Changing a minibinder against UMP-CMP kinase

An arginine on a loop of UMP-CMP kinase stands out at this binding site, held between aspartates from the binder's second helix. The target is a eukaryotic enzyme that phosphorylates pyrimidine nucleoside monophosphates, and the binder is a helical protein of 84 residues.

Target sequence: MAVVPEVVFVLGGPGAGKGTQCEKIVETFGYTHLSAGDLLRAERSRKGSEFGTLIEKCIRDGSIVPVEITLALLKKAMEETMAKDPSKNLFLIDGFPRNKDNLEGWQRHMGGKAHVKFVLFFDCSNEVCIDRCLERGKSSGRSDDNRESLIKRIETYLTSTKPIIDSYSVEGKVQRVDAAGAVAEVFAEVKKVFEKK

Starting binder: GKYAELKAIYEEYMEQKALYGLDDDAIDYMADMIEEAIRRQEDEEFRRELRQLERLIMEMDFEEFIAELEELMEKYREREEANQ

A model of the two together, with the target as the first chain:
């Protein structure tokens, strides 16, 4: 029986801790983690890449990279993974979709070729998550004087993310996790989501 | 060196702009990249300059961010050429 990619999109704004959670999901459930940003940076660096040449042109021209390039790289990564081991058809995708154009591009190009299991949404828009982000900043060198910036960034993130959340909510595919709390507490909730699905 | 660090930040900024229009995830990525660069540095002048870039990107002051970054790139390119 032909096996298709099954994907989970990971969304989370400032203070969400989604990177740490992605690591734990991979370790616990055996997902292959794909970072759209990492794939694009690798392709940009690959000698002889036609996509790399197009990315460089967009950068020089100050124009937006077409979503088709990102989708081709995601598709290629999933195909290469499954070609090596067909049982590795579970993908945790980070950094995509980022906006409505990304969502619509996925629907156009990946519909029927991959199954979106759900969107995992780490909600971090309240005062507790801001305080946690500032507390981590103290240990990482990003200080309390960044609070106003964090509020602005959270607002920007929610605005760009809302169309994605709304679209998948219509299909009942959004799994919201309250990201306020210790890493282990947040992961306990993540585990419940993955064990139900 | 210092020029190489700044050039990497510049290239990543241009990539994040071209990919995402400098959305929140792009800003977060840039801030983390700059924070890692700060941790690699012992020179207090350069650390202060990187902290200023970090503040500018986090405040979403992109015009000033790129202006400051380009100025720093020229400063450290000249210093490295003078030391050859």
């Amino acid at each position: 029986m032909a096996v298709v990619p099954e994907v989970v999109f990971v969304l989370g704004g400032p203070g969400a801790g989604k990177g740490t959670q992605c690591e734990k999901i991979v370790e616990t459930f055996g997902y292959t983690h794909l970072s759209a940003g990492d794939l694009l940076r690798a392709e940009r660096s690959r000698k002889g890449s036609e996509f790399g040449t197009l990315i460089e042109k967009c950068i020089r021209d100050g124009s937006i990279v077409p979503v088709e390039i990102t989708l081709a790289l995601l598709k290629k990564a999933m195909e290469e993974t499954m070609a090596k081991d067909p049982s590795k058809n579970l993908f945790l995708i980070d950094g995509f979709p980022r906006n409505k154009d990304n969502l619509e591009g996925w629907q156009r190009h990946m519909g029927g070729k991959a199954h979106v299991k759900f969107v995992l949404f780490f909600d971090c828009s309240n005062e507790v998550c801001i305080d946690r982000c500032l507390e981590r900043g103290k240990s990482s060198g990003r200080s309390d004087d960044n609070r106003e910036s964090l509020i602005k960034r959270i607002e920007t993130y929610l605005t760009s993310t809302k169309p994605i959340i709304d679209s998948y909510s219509v299909e009942g595919k959004v799994q919201r996790v309250d990201a306020a709390g210790a890493v282990a507490e947040v992961f306990a909730e993540v585990k419940k989501v993955f064990e139900k699905k | 060196g210092k020029y190489a660090e700044l050039k990497a930040i510049y290239e990543e900024y241009m990539e994040q702009k071209a990919l995402y229009g400098l959305d929140d995830d792009a800003i977060d990525y840039m801030a983390d990249m700059i924070e890692e660069a700060i941790r690699r540095q012992e020179d207090e002048e350069f650390r202060r300059e990187l902290r200023q870039l970090e503040r500018l990107i986090m405040e979403m002051d992109f015009e000033e961010f790129i202006a400051e970054l380009e100025e720093l790139m020229e400063k450290y390119r000249e210093r490295e050429e003078a030391n050859q």

Every structure and every effect on binding described here is a computer prediction, not a measurement.

That arginine is target R142, and its partners are binder D28 and D32. Helix 2 of the binder also forms salt bridges with target K18, R98 and R153. Helix 1 pairs with target R41 and R44 and covers a hydrophobic patch made of L40, I59 and V65, while the end of helix 3 reaches target K152. Each round is built on the baseline, meaning the best design so far, and is compared with it.

1. M14W and A18T change helix 1 together. Binder M14 and A18 both rest against target I59, and the backbone of A18 hydrogen bonds to that of target V65. The modelled interaction gets weaker, and the starting design stays as the baseline. The variant cannot be placed reliably on the target. Both side chains grow, so crowding around target I59 is plausible, but neither change can be blamed individually.

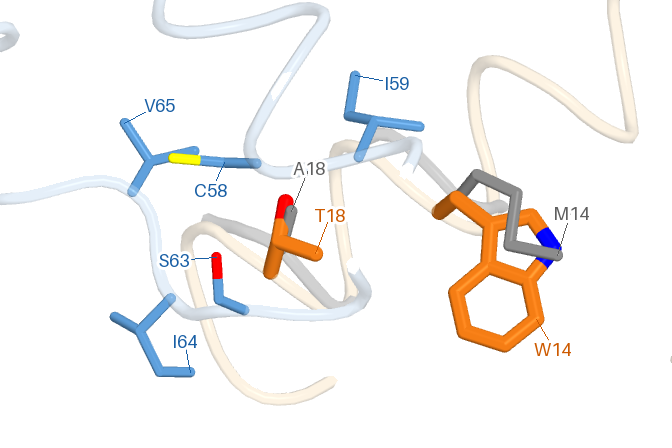
Binder M14W and A18T near target C58, I59 and V65, with old side chains in gray, new ones in orange and target residues in blue. In every panel, a dashed line is a polar contact in that particular model; the text goes by what most predictions agree on, which may be fewer bonds.

2. Y29Q in helix 2 is paired with E54Y in helix 3. Binder Y29 lies against target R41 and hydrogen bonds to it, whereas E54 only grazes target R142. The pair weakens the modelled interaction and is dropped. Q29 finds no stable partner, and Y54 just brushes target N146. Binder D28 loses its salt bridge to target R142, although binder E15 gains one to R41 and Y20 bonds to the target's G37 backbone. Losing the ring against R41 may matter, but the two changes are not separated.

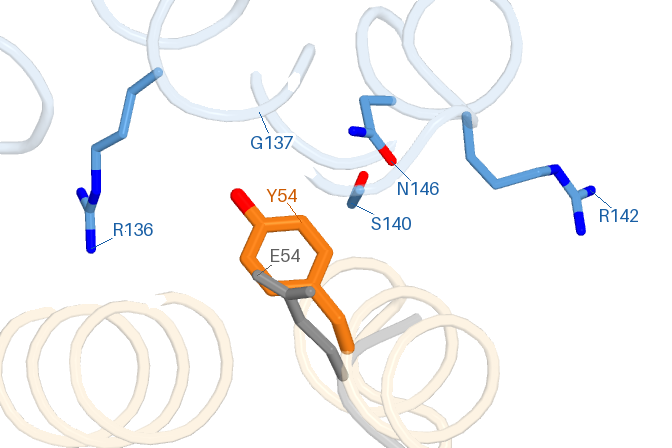
Binder E54Y with target R136, S140, R142 and N146.

3. E15D shortens the helix 1 glutamate that forms a salt bridge with target R44. The result is a weaker modelled interaction, so E15 stays. D15 still pairs with R44 and leans on target R41, but the binder shifts. Binder D28 trades target R142 for R136 and D24 gains hydrogen bonds, while binder L19 and Y29 lose their packing against target V65 and R41, respectively. The shorter acid probably keeps its partner at the expense of the fit elsewhere.

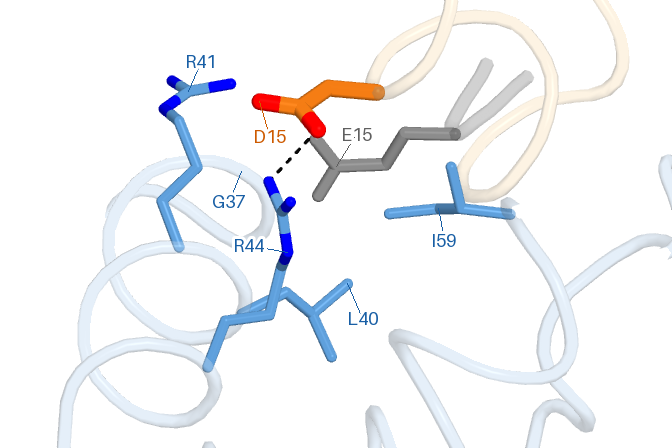
Binder E15D beside target L40, R41, R44 and I59.

4. A18R puts a long, charged side chain where the binder's alanine meets target I59 and the V65 backbone. The modelled interaction becomes much weaker, and the change is discarded. No dependable bound arrangement emerges. A backbone hydrogen bond needs the chains to approach closely, which likely leaves too little room for arginine.

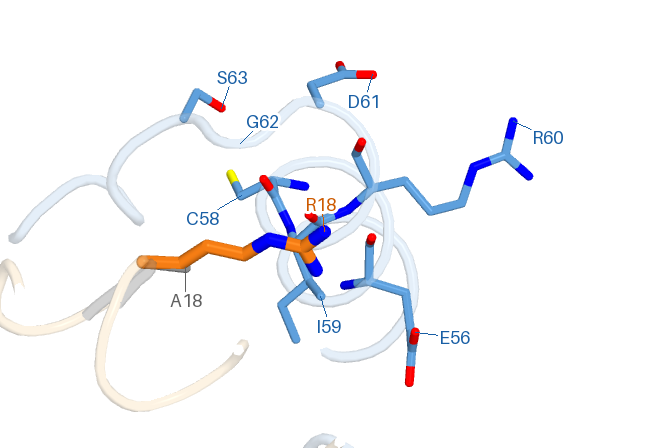
Binder A18R, overlaid on the earlier design's pose, among target C58, I59, R60, D61 and S63.

5. A18Y places an aromatic ring at the same binder position, again replacing the methyl group against target I59. Here too the modelled interaction is much weaker, and alanine is retained. The binding geometry is too uncertain to assign new contacts. Since tyrosine is neutral, size is a better shared explanation than charge.

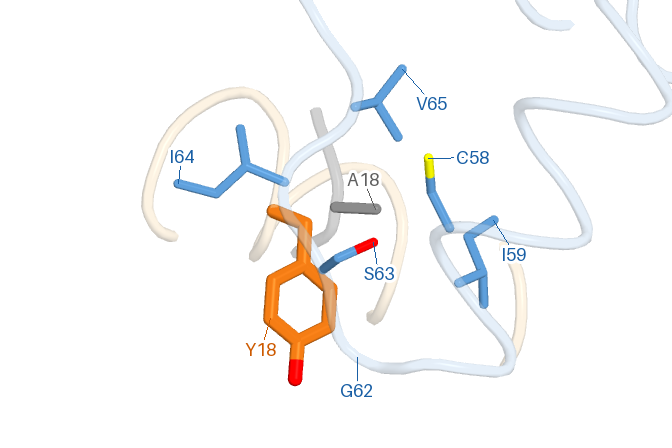
Binder A18Y next to target C58, I59, I64 and V65.

6. A18Y now comes with E59Q in helix 3. Binder A18 sits against target I59 and V65, and binder E59 uses its backbone to hydrogen bond with target K152. The modelled interaction weakens, leaving the baseline unchanged. Again the binder has no trustworthy placement. The loss is smaller than with A18Y alone, hinting that removing the charge at binder position 59 helps, though there are no contacts to confirm it.

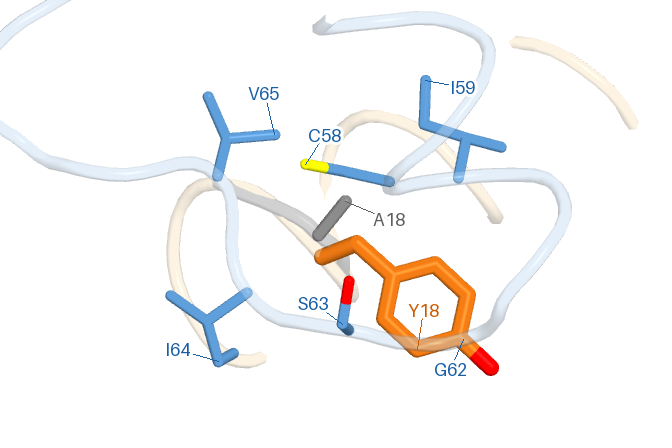
The A18Y change of this pair, with target I59, G62, S63 and V65.

7. E15K and D23S replace two binder acids: E15, paired with target R44, and the loop residue D23, paired with target R98. Together they make the modelled interaction much weaker, and neither is kept. The variant has no convincing position on the target. A lysine facing arginines and the removal of another acid probably spoil the charge match, in unknown proportions.

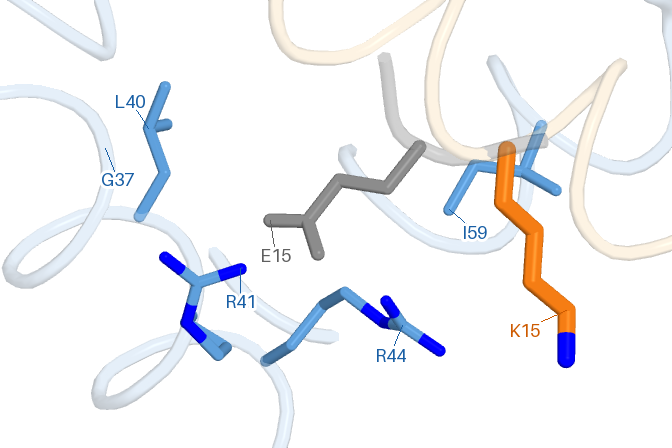
Binder E15K near target L40, R41 and R44.

8. E35Q turns a helix 2 acid into an amide. Binder E35 makes only glancing contact with target S140, G141 and R142. The modelled interaction gets much stronger, and this design becomes the baseline. Q35 settles against R142. Farther away, binder E15 adds a salt bridge to target R41, and binder K17 meets target G62 and hydrogen bonds to its backbone. Binder L19 leaves target V65, and target R98 loses its packing with binder Y20 and its salt bridge with D23. Removing an acid beside an arginine may seem odd, but E35 has no salt bridge to lose. With binder D28 and D32 already serving R142, a neutral side chain that can donate hydrogen bonds probably suits this loop better.

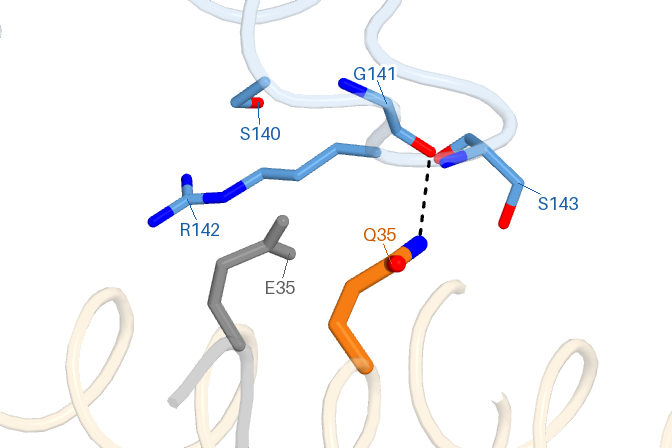
Binder E35Q alongside target S140, G141, R142 and S143.

9. M58L and E59N alter neighbours at the end of helix 3. Binder M58 skims target R142, D145, S149 and R153, and the E59 backbone bonds to target K152. A stronger modelled interaction follows, so both changes join E35Q in the baseline. L58 rests against R142, while N59 keeps the backbone bond and adds a hydrogen bond to S149. Leucine may fit the hydrocarbon stretch of the arginine, and an amide is a natural partner for serine. Either or both could account for the gain.

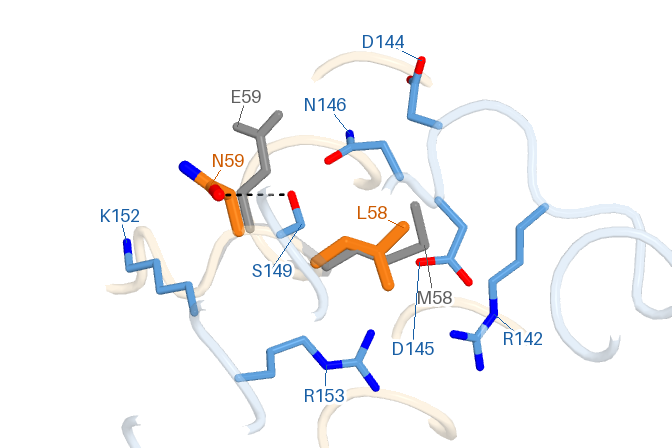
Binder M58L and E59N with target R142, D145, S149, K152 and R153.

10. E15D and K17D both introduce aspartate into helix 1. In the baseline, binder E15 pairs with target R41 and R44, and binder K17 bonds to the backbone of target G62. The modelled interaction weakens sharply, and the pair is set aside. D15 keeps the salt bridges, but D17 hardly reaches target G62 and I64. Binder L58 picks up target D145. An aspartate side chain cannot donate a hydrogen bond to a backbone carbonyl as lysine can, which may add to the cost of E15D seen in round 3.

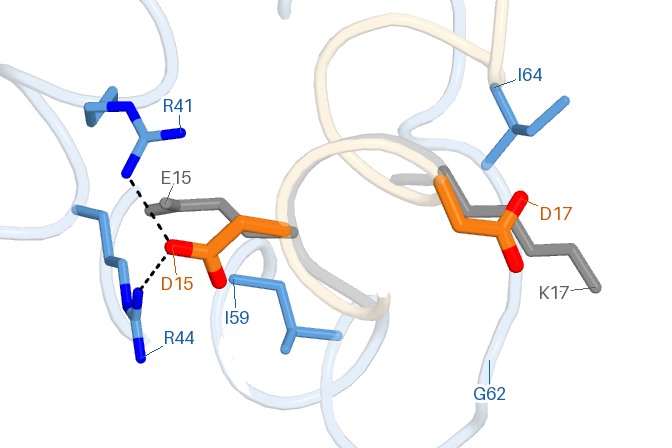
Binder E15D and K17D with target R41, R44, G62 and I64.

11. L19I moves the branch point of a helix 1 side chain nestled against target L40, R41 and I59. This makes the modelled interaction weaker, so leucine remains. I19 touches target G37, L40 and R41 but no longer I59. Binder Y20 loses a hydrogen bond to target D38, while binder R51 gains contact with target S143. The two side chains are similarly hydrophobic, so shape is the likely cause.

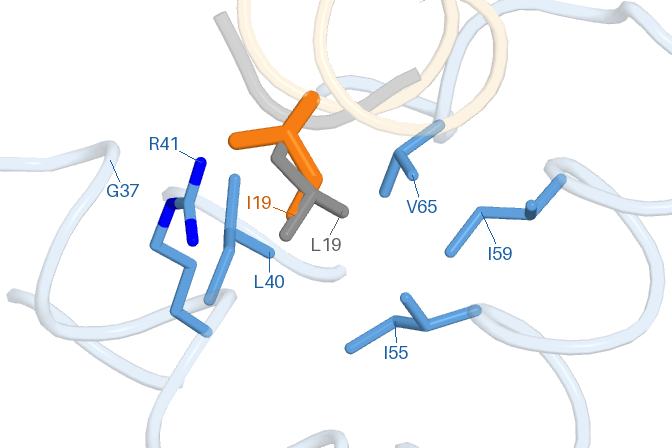
Binder L19I among target G37, L40, R41, I59 and V65.

12. R51K exchanges one positive residue for another in helix 3, where binder R51 lies at the fringe of target S143 and D144. The modelled interaction is essentially unchanged, and the baseline keeps arginine. K51 has only faint contact with S143. Preserving the charge at such a peripheral position presumably disturbs little.

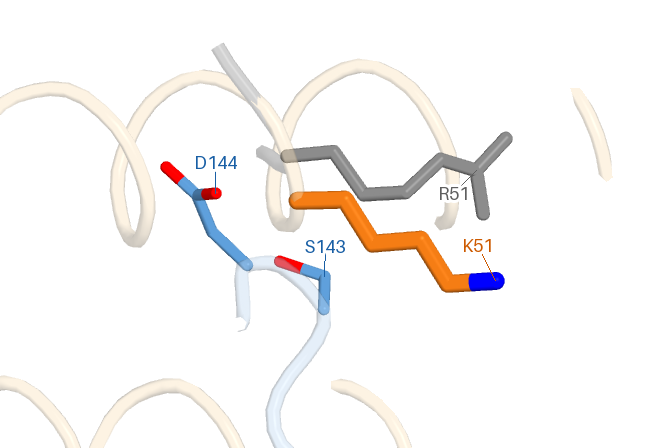
Binder R51K near target S143 and D144.

13. N59D converts an amide to an acid of nearly the same shape. Binder N59 hydrogen bonds to target S149 and, through its backbone, to target K152. The modelled interaction comes out much weaker, and N59 is retained. D59 preserves those bonds, so its own contacts do not explain the loss. Elsewhere, binder L58 comes off target R142 and binder Y20 loses a hydrogen bond to target R41. Negative charge may be unwelcome here, a reading consistent with rounds 6 and 9.

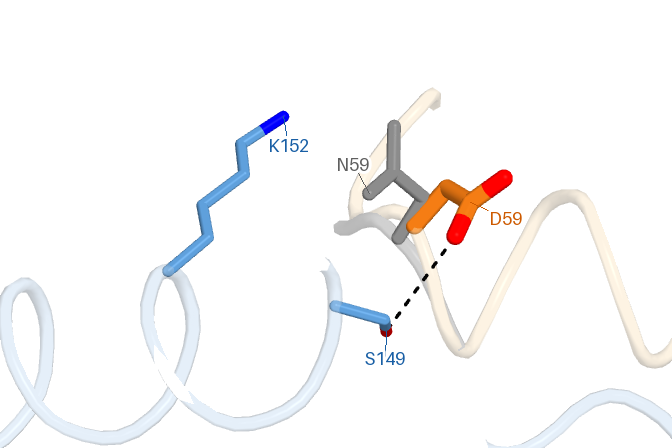
Binder N59D with target S149 and K152.

14. D24I puts a hydrophobic side chain early in helix 2, where binder D24 touches target P14 and forms a salt bridge with target R153. It greatly weakens the modelled interaction and is not carried forward. I24 lies against target P14, R153, T156 and Y157, but the salt bridge is gone. Binder L19 swaps target R41 for V65, binder Y20 and D23 recover their earlier contacts with target R98, and binder K17 lets go of target G62. Broader packing apparently cannot replace the charge pair, and the rearrangement of helix 1 may add to the cost.

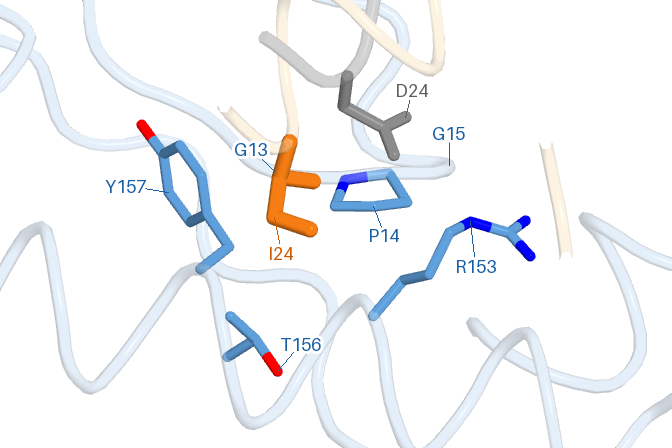
Binder D24I among target P14, R153, T156 and Y157.

15. E15Y substitutes a ring for the binder acid that bridges target R41 and R44. The modelled interaction gets weaker, and the baseline stands. Y15 contacts target R41, R44, I55 and I59 and hydrogen bonds to the R41 backbone, but it forms no salt bridges. Binder K17, L19, Y20 and D23 change partners as in round 14. Taken with the aspartate and lysine variants, this suggests that the position needs both negative charge and the reach of glutamate.

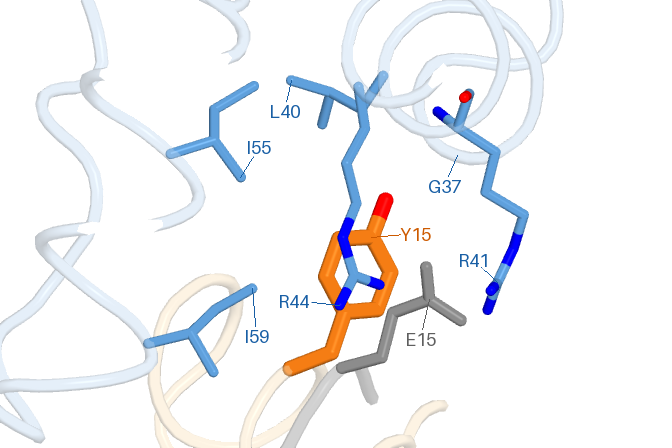
Binder E15Y beside target R41, R44, I55 and I59.

The best design overall is the one from round 9. It carries E35Q, M58L and E59N, and its modelled interaction is much stronger than that of the starting binder.

Final binder: GKYAELKAIYEEYMEQKALYGLDDDAIDYMADMIQEAIRRQEDEEFRRELRQLERLILNMDFEEFIAELEELMEKYREREEANQ

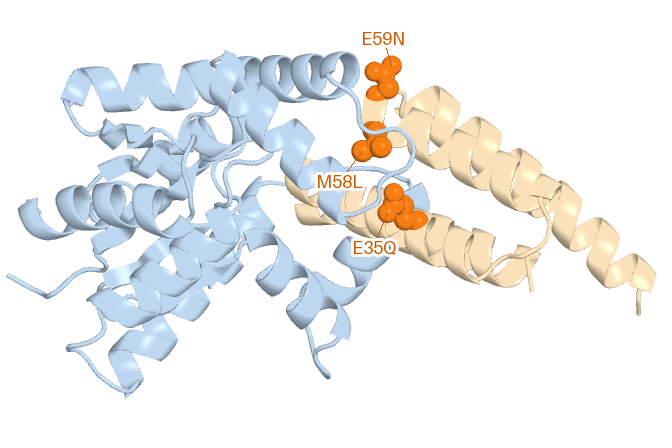
The whole final complex, with the target in pale blue, the binder in pale orange and the side chains changed by E35Q, M58L and E59N as orange spheres.

Against this target, the predictions favor acids that pair directly with its basic residues. Binder E15 takes target R41 and R44, and binder D24 takes R153. Binder E12 with target R41, D25 with target K18, and D28 and D32 with target R142 follow the same pattern, though no round changes them. Around the R142 loop and the helix after it, the favored additions are neutral. Glutamine at binder position 35 has the clearest support, and in the final model it also hydrogen bonds to the target's G141 backbone. Binder L58 and N59 are favored as a pair, against target R142 and S149.

On helix 1, the predictions favor a small alanine at 18, leucine at 19 for the hydrophobic patch, and probably lysine at 17 to reach target G62. They argue against bulk at binder position 18, isoleucine at 19, aspartate at 59, a shorter acid at 15, and giving up the salt bridges at 15 or 24 for extra packing.